# A minibinder against an HTH arsR-type domain

The target is an HTH arsR-type domain-containing protein from Peptococcaceae.

Target sequence: MEELADIFKALSNPHRLSIFQELLHREGFRVREGHSCCGRHDGRCCVGELGRVVDLAPSTISHHIKELKNAGLINIDKQGSFLYCTVNWDIWQKVVDFFGQ

Starting binder: PSEEEMRETIELFPEAMEELKDSRKSAKGLMEILLAIVREAGDRAKDFFRRILREVAKRFPQLREPVKEVLEEFDQ

Predicted starting complex, target first:
């Protein structure tokens, strides 16, 4: 399955993996009730905040974000001067469907 | 998916682990991502995941403990 090869290539870098793990963590804690630890997702958690969390310079984080987007793992949305990243669940659904056959 | 497609897919994960093998945290993180995917799938996918992780442990002895930890959590 070609999508899975692209996914593993993109995630076989410690920086890209850390970025994606942070996004998964924030997505998993965005449930509207019951969770108080890392459940906040504000309008400032964009690429800049990811860079601070994973300790990467702006040009470096932008490169890795582009690689993750090109692999289909994330979506990027621009609001004003900020870029916001979200997990692309459609590609993961394709993977689940492949194994569930 | 054919048995050949399954086998080819199995080989992709150890190749990714080659890049991460010197970081227990990174290697375990990728295993946990795969776990999250297969928890949404059926028993065939879960058995496939176990085979993948056993191959990783055989190929990369430094990852035997992380693999054990992931498998113990997954079987709960």
């Amino acid at each position: 399955m070609e999508e899975l090869a692209d996914i593993f290539k993109a995630l076989s870098n410690p920086h890209r993996l850390s970025i994606f793990q942070e996004l998964l963590h924030r997505e998993g804690f965005r449930v509207r009730e019951g969770h108080s630890c890392c459940g906040r997702h504000d309008g400032r958690c964009c690429v800049g905040e990811l860079g601070r969390v994973v300790d990467l310079a702006p040009s470096t984080i932008s490169h890795h974000i582009k690689e993750l987007k090109n692999a289909g793992l994330i979506n990027i949305d621009k609001q004003g001067s900020f870029l916001y990243c979200t997990v692309n669940w459609d590609i993961w659904q394709k993977v689940v469907d492949f194994f569930g056959q | 998916p054919s048995e050949e497609e399954m086998r080819e897919t199995i080989e992709l994960f150890p190749e990714a682990m080659e890049e991460l093998k010197d970081s227990r945290k990174s290697a375990k993180g990728l295993m946990e991502i795969l776990l999250a995917i297969v928890r949404e799938a059926g028993d065939r996918a879960k058995d496939f995941f176990r085979r993948i992780l056993r191959e990783v442990a055989k190929r990369f002895p430094q990852l035997r403990e992380p693999v054990k930890e992931v498998l113990e959590e997954f079987d709960q």

All structures and outcomes described here come from computation, and no affinity has been measured.

## The first and third helices

The mutation A16→G, in the binder's first helix, is predicted to impair binding. Alanine only grazes target F8 and S12. Glycine makes a backbone hydrogen bond to S12, but the binder shifts: its T9 and F13 find new partners near the target's N-terminus, while L12 leaves target F8 and I33 leaves target W92. Glycine's flexibility and the lost packing may outweigh the hydrogen bond. The starting binder remains the parent sequence, the best design so far and the basis for the next mutant.

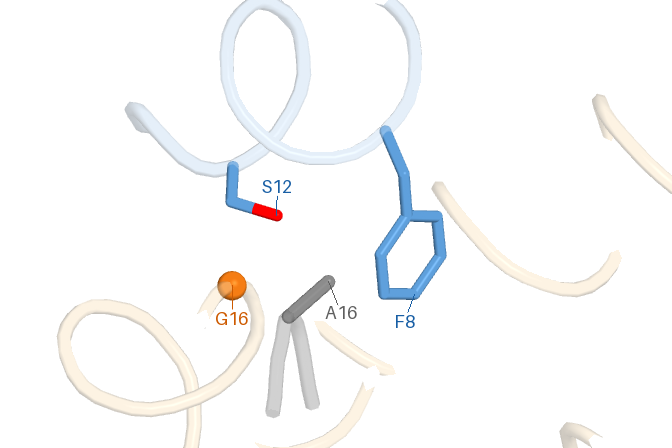
A16→G beside target F8 and S12, with the old side chain in gray, the new one in orange and target residues in blue. These views use one predicted model apiece and draw its polar contacts as dashes; the description keeps to bonds found in a majority of the models.

A45→V, in the third helix, is predicted to be severely damaging. Alanine rests against target F99, whereas the mutant has no reliable binding pose. Valine is bulkier and branches close to the backbone, so it may fit poorly where a helix lies near an aromatic ring.

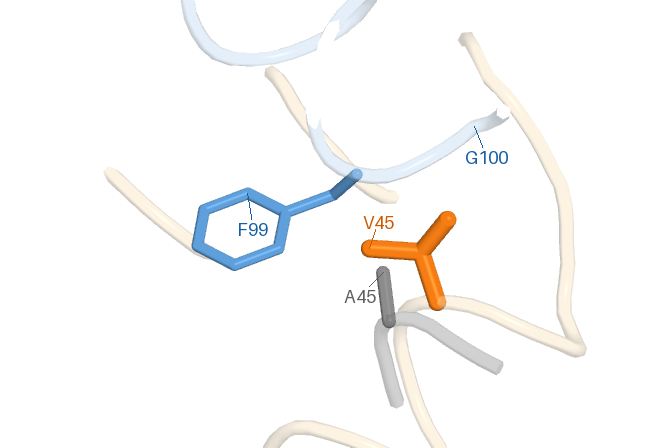
A45→V overlaid on the parent's pose, near target F99 and G100.

With E19→D and L20→M together in the first helix, predicted binding is greatly reduced. In the parent, E19 lies against target S12, and L20 covers target S12, N13 and P14. The mutant cannot be placed with confidence. Aspartate is shorter and less suited to a helix than glutamate, and methionine is more flexible than leucine, but their effects cannot be separated.

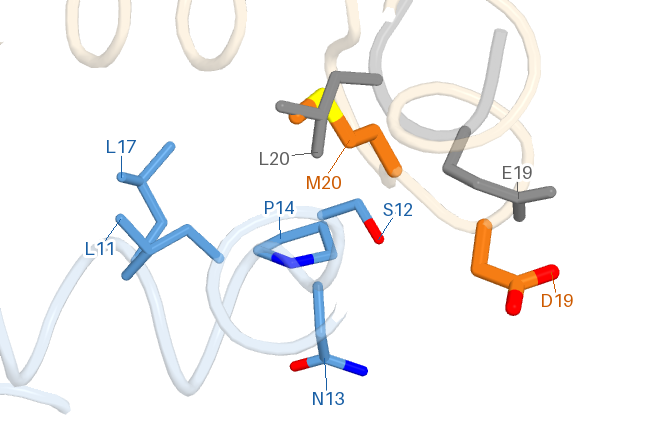
E19→D and L20→M overlaid on the parent's pose, near target L11, S12, N13, P14 and L17.

The mutant A16→S comes out far behind in the prediction. The light touch of alanine on target F8 and S12 gives way to an uncertain pose. Serine adds only a hydroxyl, which suggests that this spot beside a phenyl ring accommodates polarity poorly.

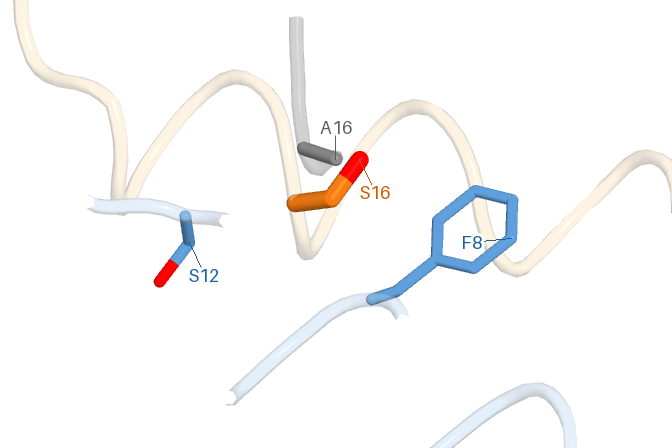
A16→S with target F8 and S12.

E19→P is predicted to be advantageous. Proline lies against target S12, as glutamate does, and the contacts change elsewhere. Binder L12 gains target L4, L34 gains target F99 and I37 gains target V96, while P1 loses target Q101 and I33 loses target L24. Proline often disrupts helices, but here its constraint on the backbone may settle the nonpolar face more snugly. This mutant becomes the parent sequence.

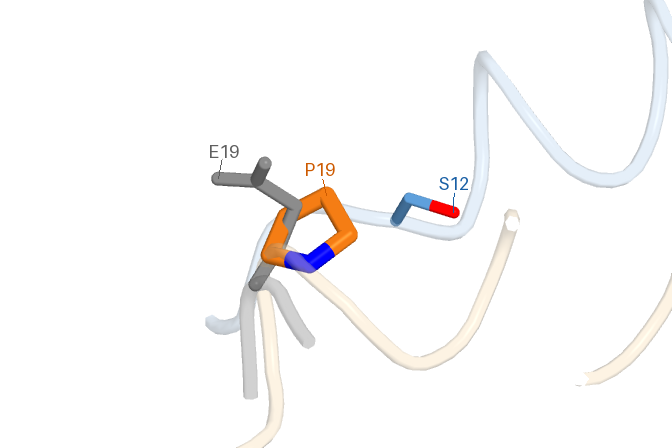
E19→P next to target S12.

## The second helix and the target's aromatic residues

I33→P, in the second helix, is predicted to impair binding severely. The parent's isoleucine meets target Q21, V31 and W92; with proline, no dependable pose emerges. Proline lacks the amide hydrogen needed in the middle of a helix, so the mutation probably distorts this segment as well as removing nonpolar bulk.

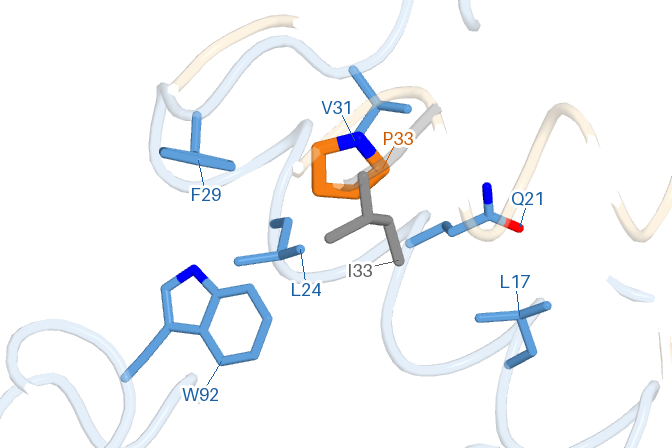
I33→P overlaid on the parent's pose, among target L17, Q21, L24, F29, V31 and W92.

Predicted binding is essentially unchanged by F13→M in the first helix. Methionine keeps phenylalanine's contact with target F8 and also reaches target F99, and binder L34 picks up target F8. A flexible nonpolar chain can apparently stand in for the ring, but the added contacts bring no clear benefit, and F13 is retained.

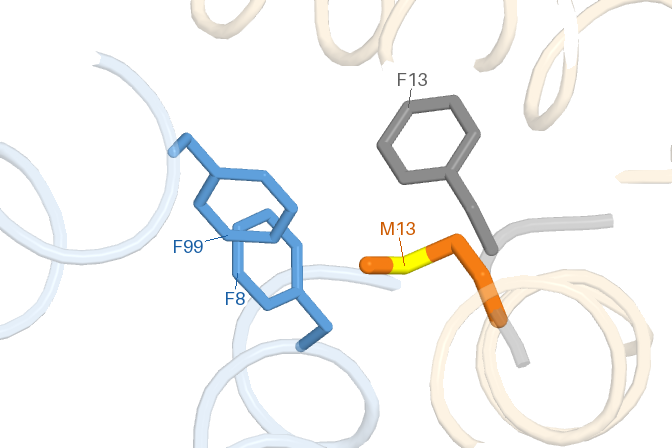
F13→M with target F8 and F99.

The pair E5→Q and E40→Q, in the first and second helices, is predicted to improve binding. Position 5 rests on target F98 before and after. E40 has no consistent partner in the parent, whereas Q40 forms a hydrogen bond to target W92 and lies against target V96. Neutral amides may be easier than carboxylates to bury at the rim of a nonpolar patch. The new contacts are at position 40, but neither mutation is tested alone. Both join E19→P in the parent sequence.

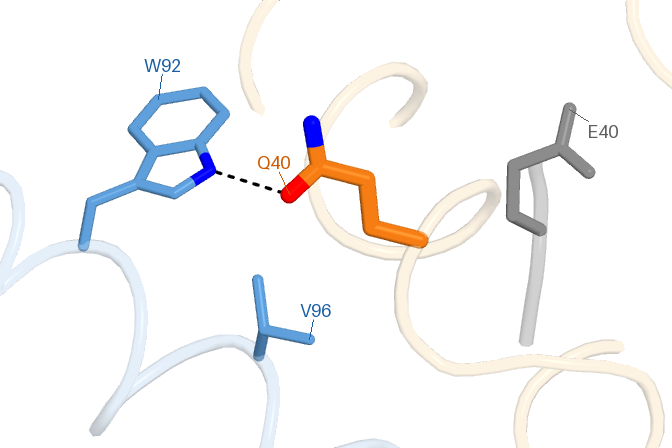
E40→Q near target W92 and V96, with the previous binder overlaid on the new pose.

Combining E8→D in the first helix with A45→V puts the mutant far behind in the prediction. Either acid at binder position 8 only brushes target M1, and valine keeps alanine's contact with target F99. However, binder Q40 loses both its hydrogen bond to target W92 and its contact with V96, and binder L12 leaves target L4. Valine may be pushing the surfaces apart, consistent with its earlier result, though D8 could contribute.

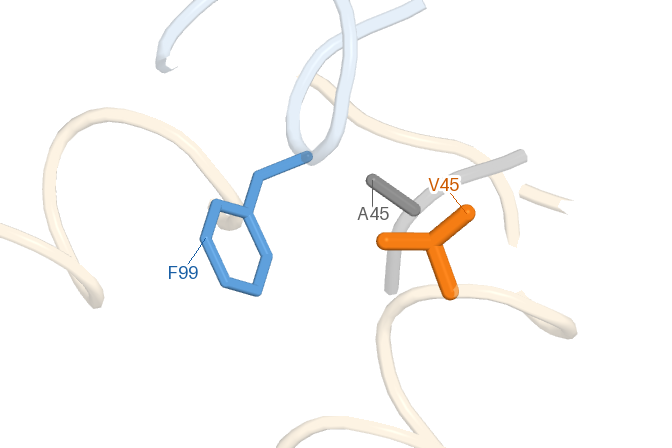
A45→V against target F99.

F13→R together with I37→F is predicted to be highly damaging. In the parent, F13 meets target F8, and I37 nestles among target W92, V95, V96 and F99. The mutant has no trustworthy pose. Arginine brings charge to a nonpolar contact and phenylalanine may overfill the space that isoleucine occupies, so either could be responsible.

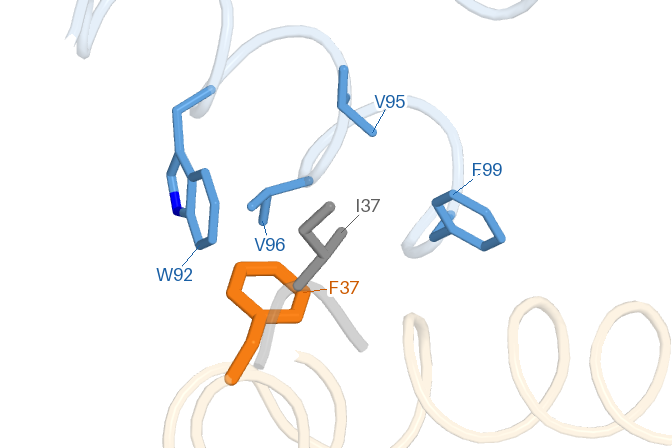
I37→F overlaid on the parent's pose, among target W92, V95, V96 and F99.

## Around target S12 and away from the interface

A16→D sharply reduces predicted binding. In the current parent, alanine sits on target F8 and makes a backbone hydrogen bond to target S12, so that bond does not require glycine. With aspartate, the binder's placement is uncertain. Burying a charge beside the ring is probably costly, and the glycine, serine and aspartate results together suggest a site suited to a small, nonpolar, helix-forming residue.

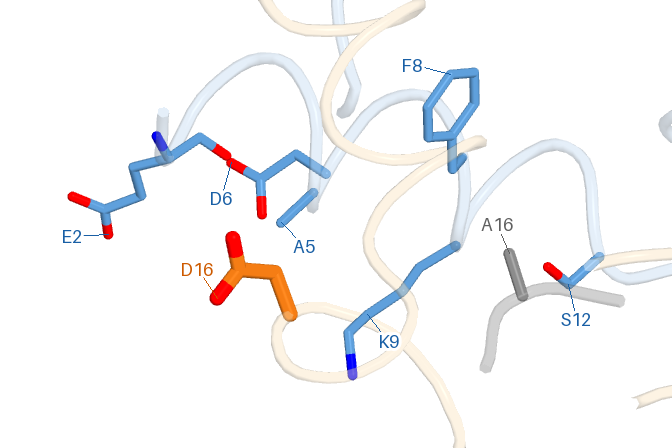
A16→D overlaid on the parent's pose, near target E2, A5, D6, F8, K9 and S12.

L20→F with A36→L, in the second helix, is predicted to be tolerated. Phenylalanine keeps leucine's contacts with target S12, N13 and P14 and extends to target L17. Position 36 touches target W92 as either alanine or leucine. The larger side chains fit in this combination but offer no clear gain, and the parent sequence stands.

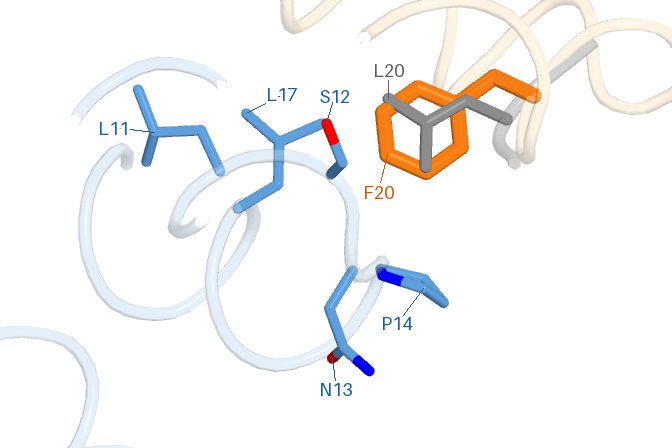
L20→F beside target L11, S12, N13, P14 and L17.

For E65→G and P66→V, in the fourth helix, predicted binding stays about the same. Neither position has a persistent contact with the target before or after, which probably explains the indifference. The mutations are not carried forward.

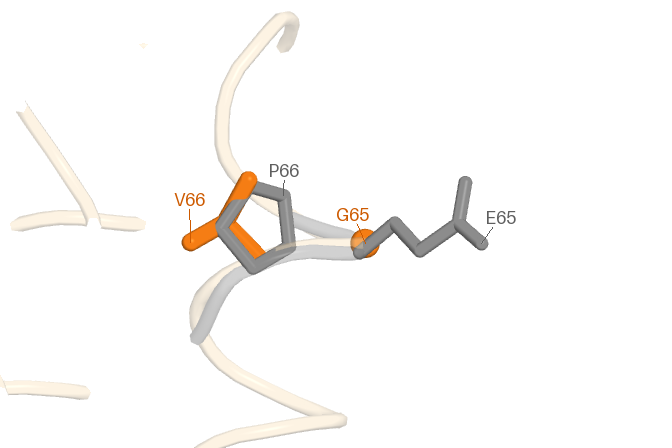
E65→G and P66→V, with no target residue near enough to be shown.

L20→F paired with D22→N, in the loop after the first helix, is predicted to be strongly damaging. Position 22 has no lasting target contact in either form. Phenylalanine now lies on target F8, L11 and S12, abandoning N13 and P14. Binder L12 loses target L4, A5 and F8 and meets target M1 instead, which suggests that the first helix has slipped from its seat.

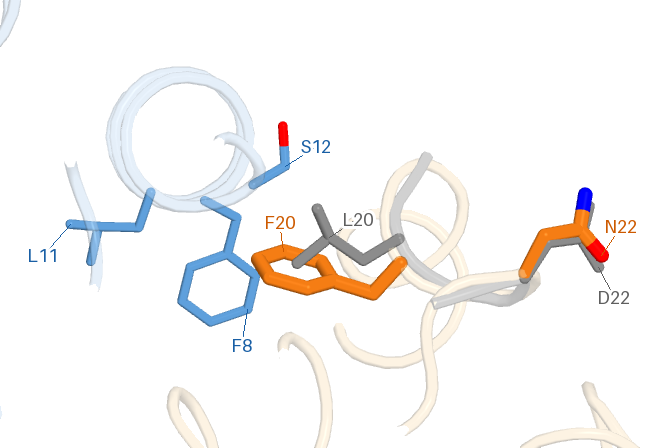
L20→F and D22→N near target F8, L11 and S12, with the previous binder overlaid on the new pose.

## The nonpolar face of the binder

The second-helix mutant carrying L34→I and I37→M comes out behind in the prediction. I34 keeps leucine's contact with target F99 and adds target F8. M37 retains target W92, V95 and V96 but lacks isoleucine's contact with F99, and binder I52 loses that ring too. Thinner packing around target F99 is a plausible cause, though it cannot be assigned to one mutation.

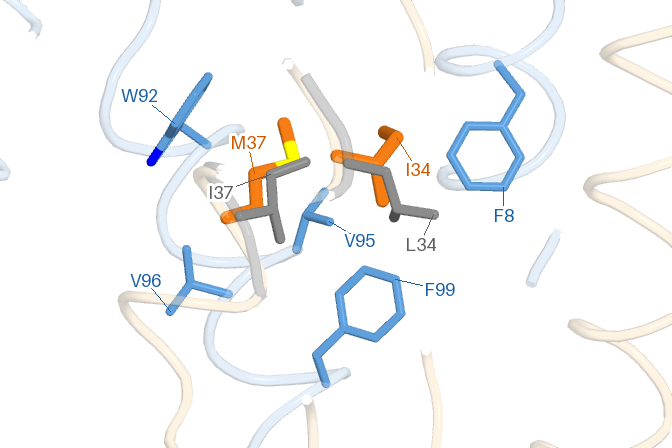
L34→I and I37→M with target F8, W92, V95, V96 and F99.

Predicted binding is much reduced by I33→V and A36→S. I33 touches target L11 and Q21 in this parent, while valine meets target F20, Q21 and L24. Serine gives up alanine's contact with target W92. Binder L12 also loses target L4 and F8, and L34 trades target F99 for F8. A shorter side chain and a more polar one seem jointly to unsettle packing well beyond their own positions.

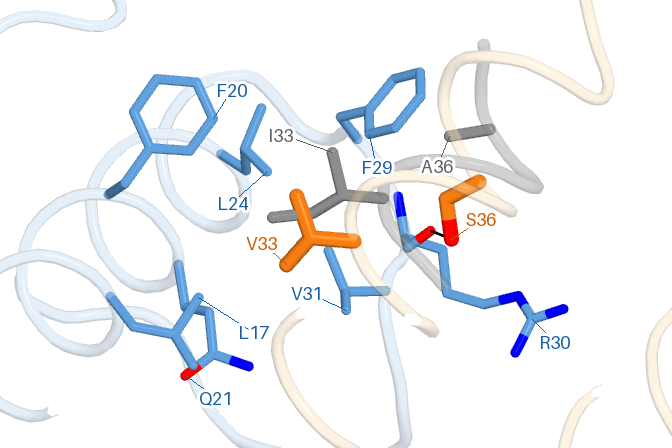
I33→V and A36→S, with target L17, F20, Q21, L24, F29, R30 and V31.

On its own, L20→F is predicted to impair binding greatly. The ring again moves from leucine's site on target S12, N13 and P14 to target F8, L11 and S12. Binder L12 again loses target L4, A5 and F8, and new contacts from A16, L30 and L34 do not make up for it. D22→N is therefore not needed for this rearrangement. The comparison also implies that A36→L compensates for phenylalanine in the tolerated pair, although the contacts do not show how.

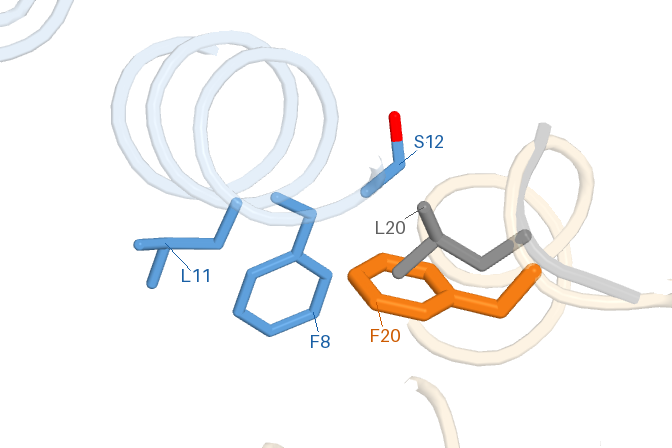
L20→F near target F8, L11 and S12, with the previous binder overlaid on the new pose.

With I37→L and A45→F, the mutant falls far behind in the prediction. L37 keeps target W92, V95 and F99 but loses V96. F45 touches target G100 as well as alanine's partner, F99. Elsewhere, binder L12, A36 and A41 lose target F8, W92 and V96, respectively. The large ring may act as a wedge, though the altered branching at position 37 could also matter.

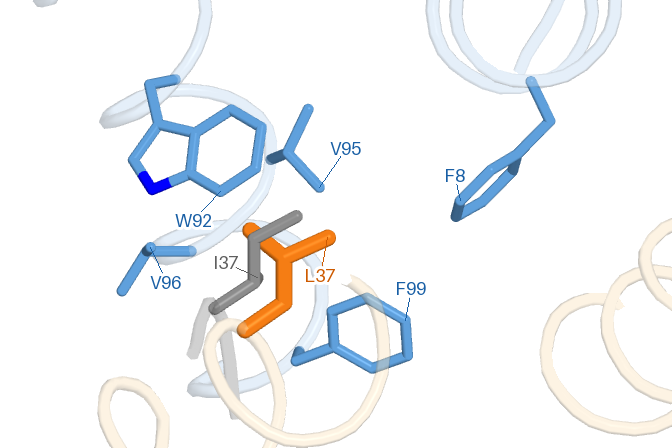
I37→L with target F8, W92, V95, V96 and F99.

## The complete interface

The best design carries E5→Q, E19→P and E40→Q. It comes out far ahead of the starting binder in the prediction, and its interface is modelled with confidence.

Final binder: PSEEQMRETIELFPEAMEPLKDSRKSAKGLMEILLAIVRQAGDRAKDFFRRILREVAKRFPQLREPVKEVLEEFDQ

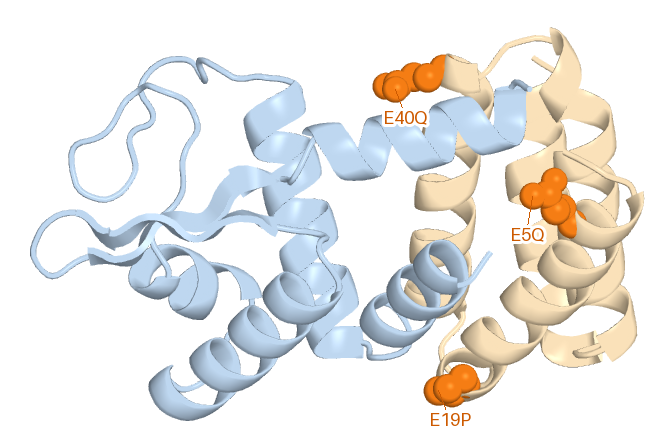
The final complex, with the target in pale blue, the binder in pale orange and the side chains that differ from the start as orange spheres.

The predictions favor a closely fitted nonpolar face that covers both ends of the target sequence. Toward the N-terminus, binder L12 covers target L4, A5 and F8, and loses some of this packing in many of the mutants that fall behind. Position 13 suits phenylalanine or methionine, and position 16 suits alanine. Proline is favored over glutamate at 19. L20 covers target S12, N13 and P14, while L30 and I33 meet target L11.

Toward the target's C-terminus, isoleucine is the preferred residue at binder position 37, among target W92, V95, V96 and F99. Binder L34, V38, A41, A45, F48 and I52 also surround target F99, and every mutant with a larger residue at 45 fares poorly. At the rim, the predictions favor the neutral pair Q5 and Q40, with Q40 hydrogen-bonded to target W92. Binder R44 adds a hydrogen bond to the backbone of target G100.

The changes to avoid are glycine, serine or aspartate at 16, proline at 33, added bulk at 45, and phenylalanine at 20 without leucine at 36. Replacements for I37 also look risky, although they are tested only in pairs. In these predictions, a new contact counts for little when it displaces the existing packing around target F8, W92 or F99.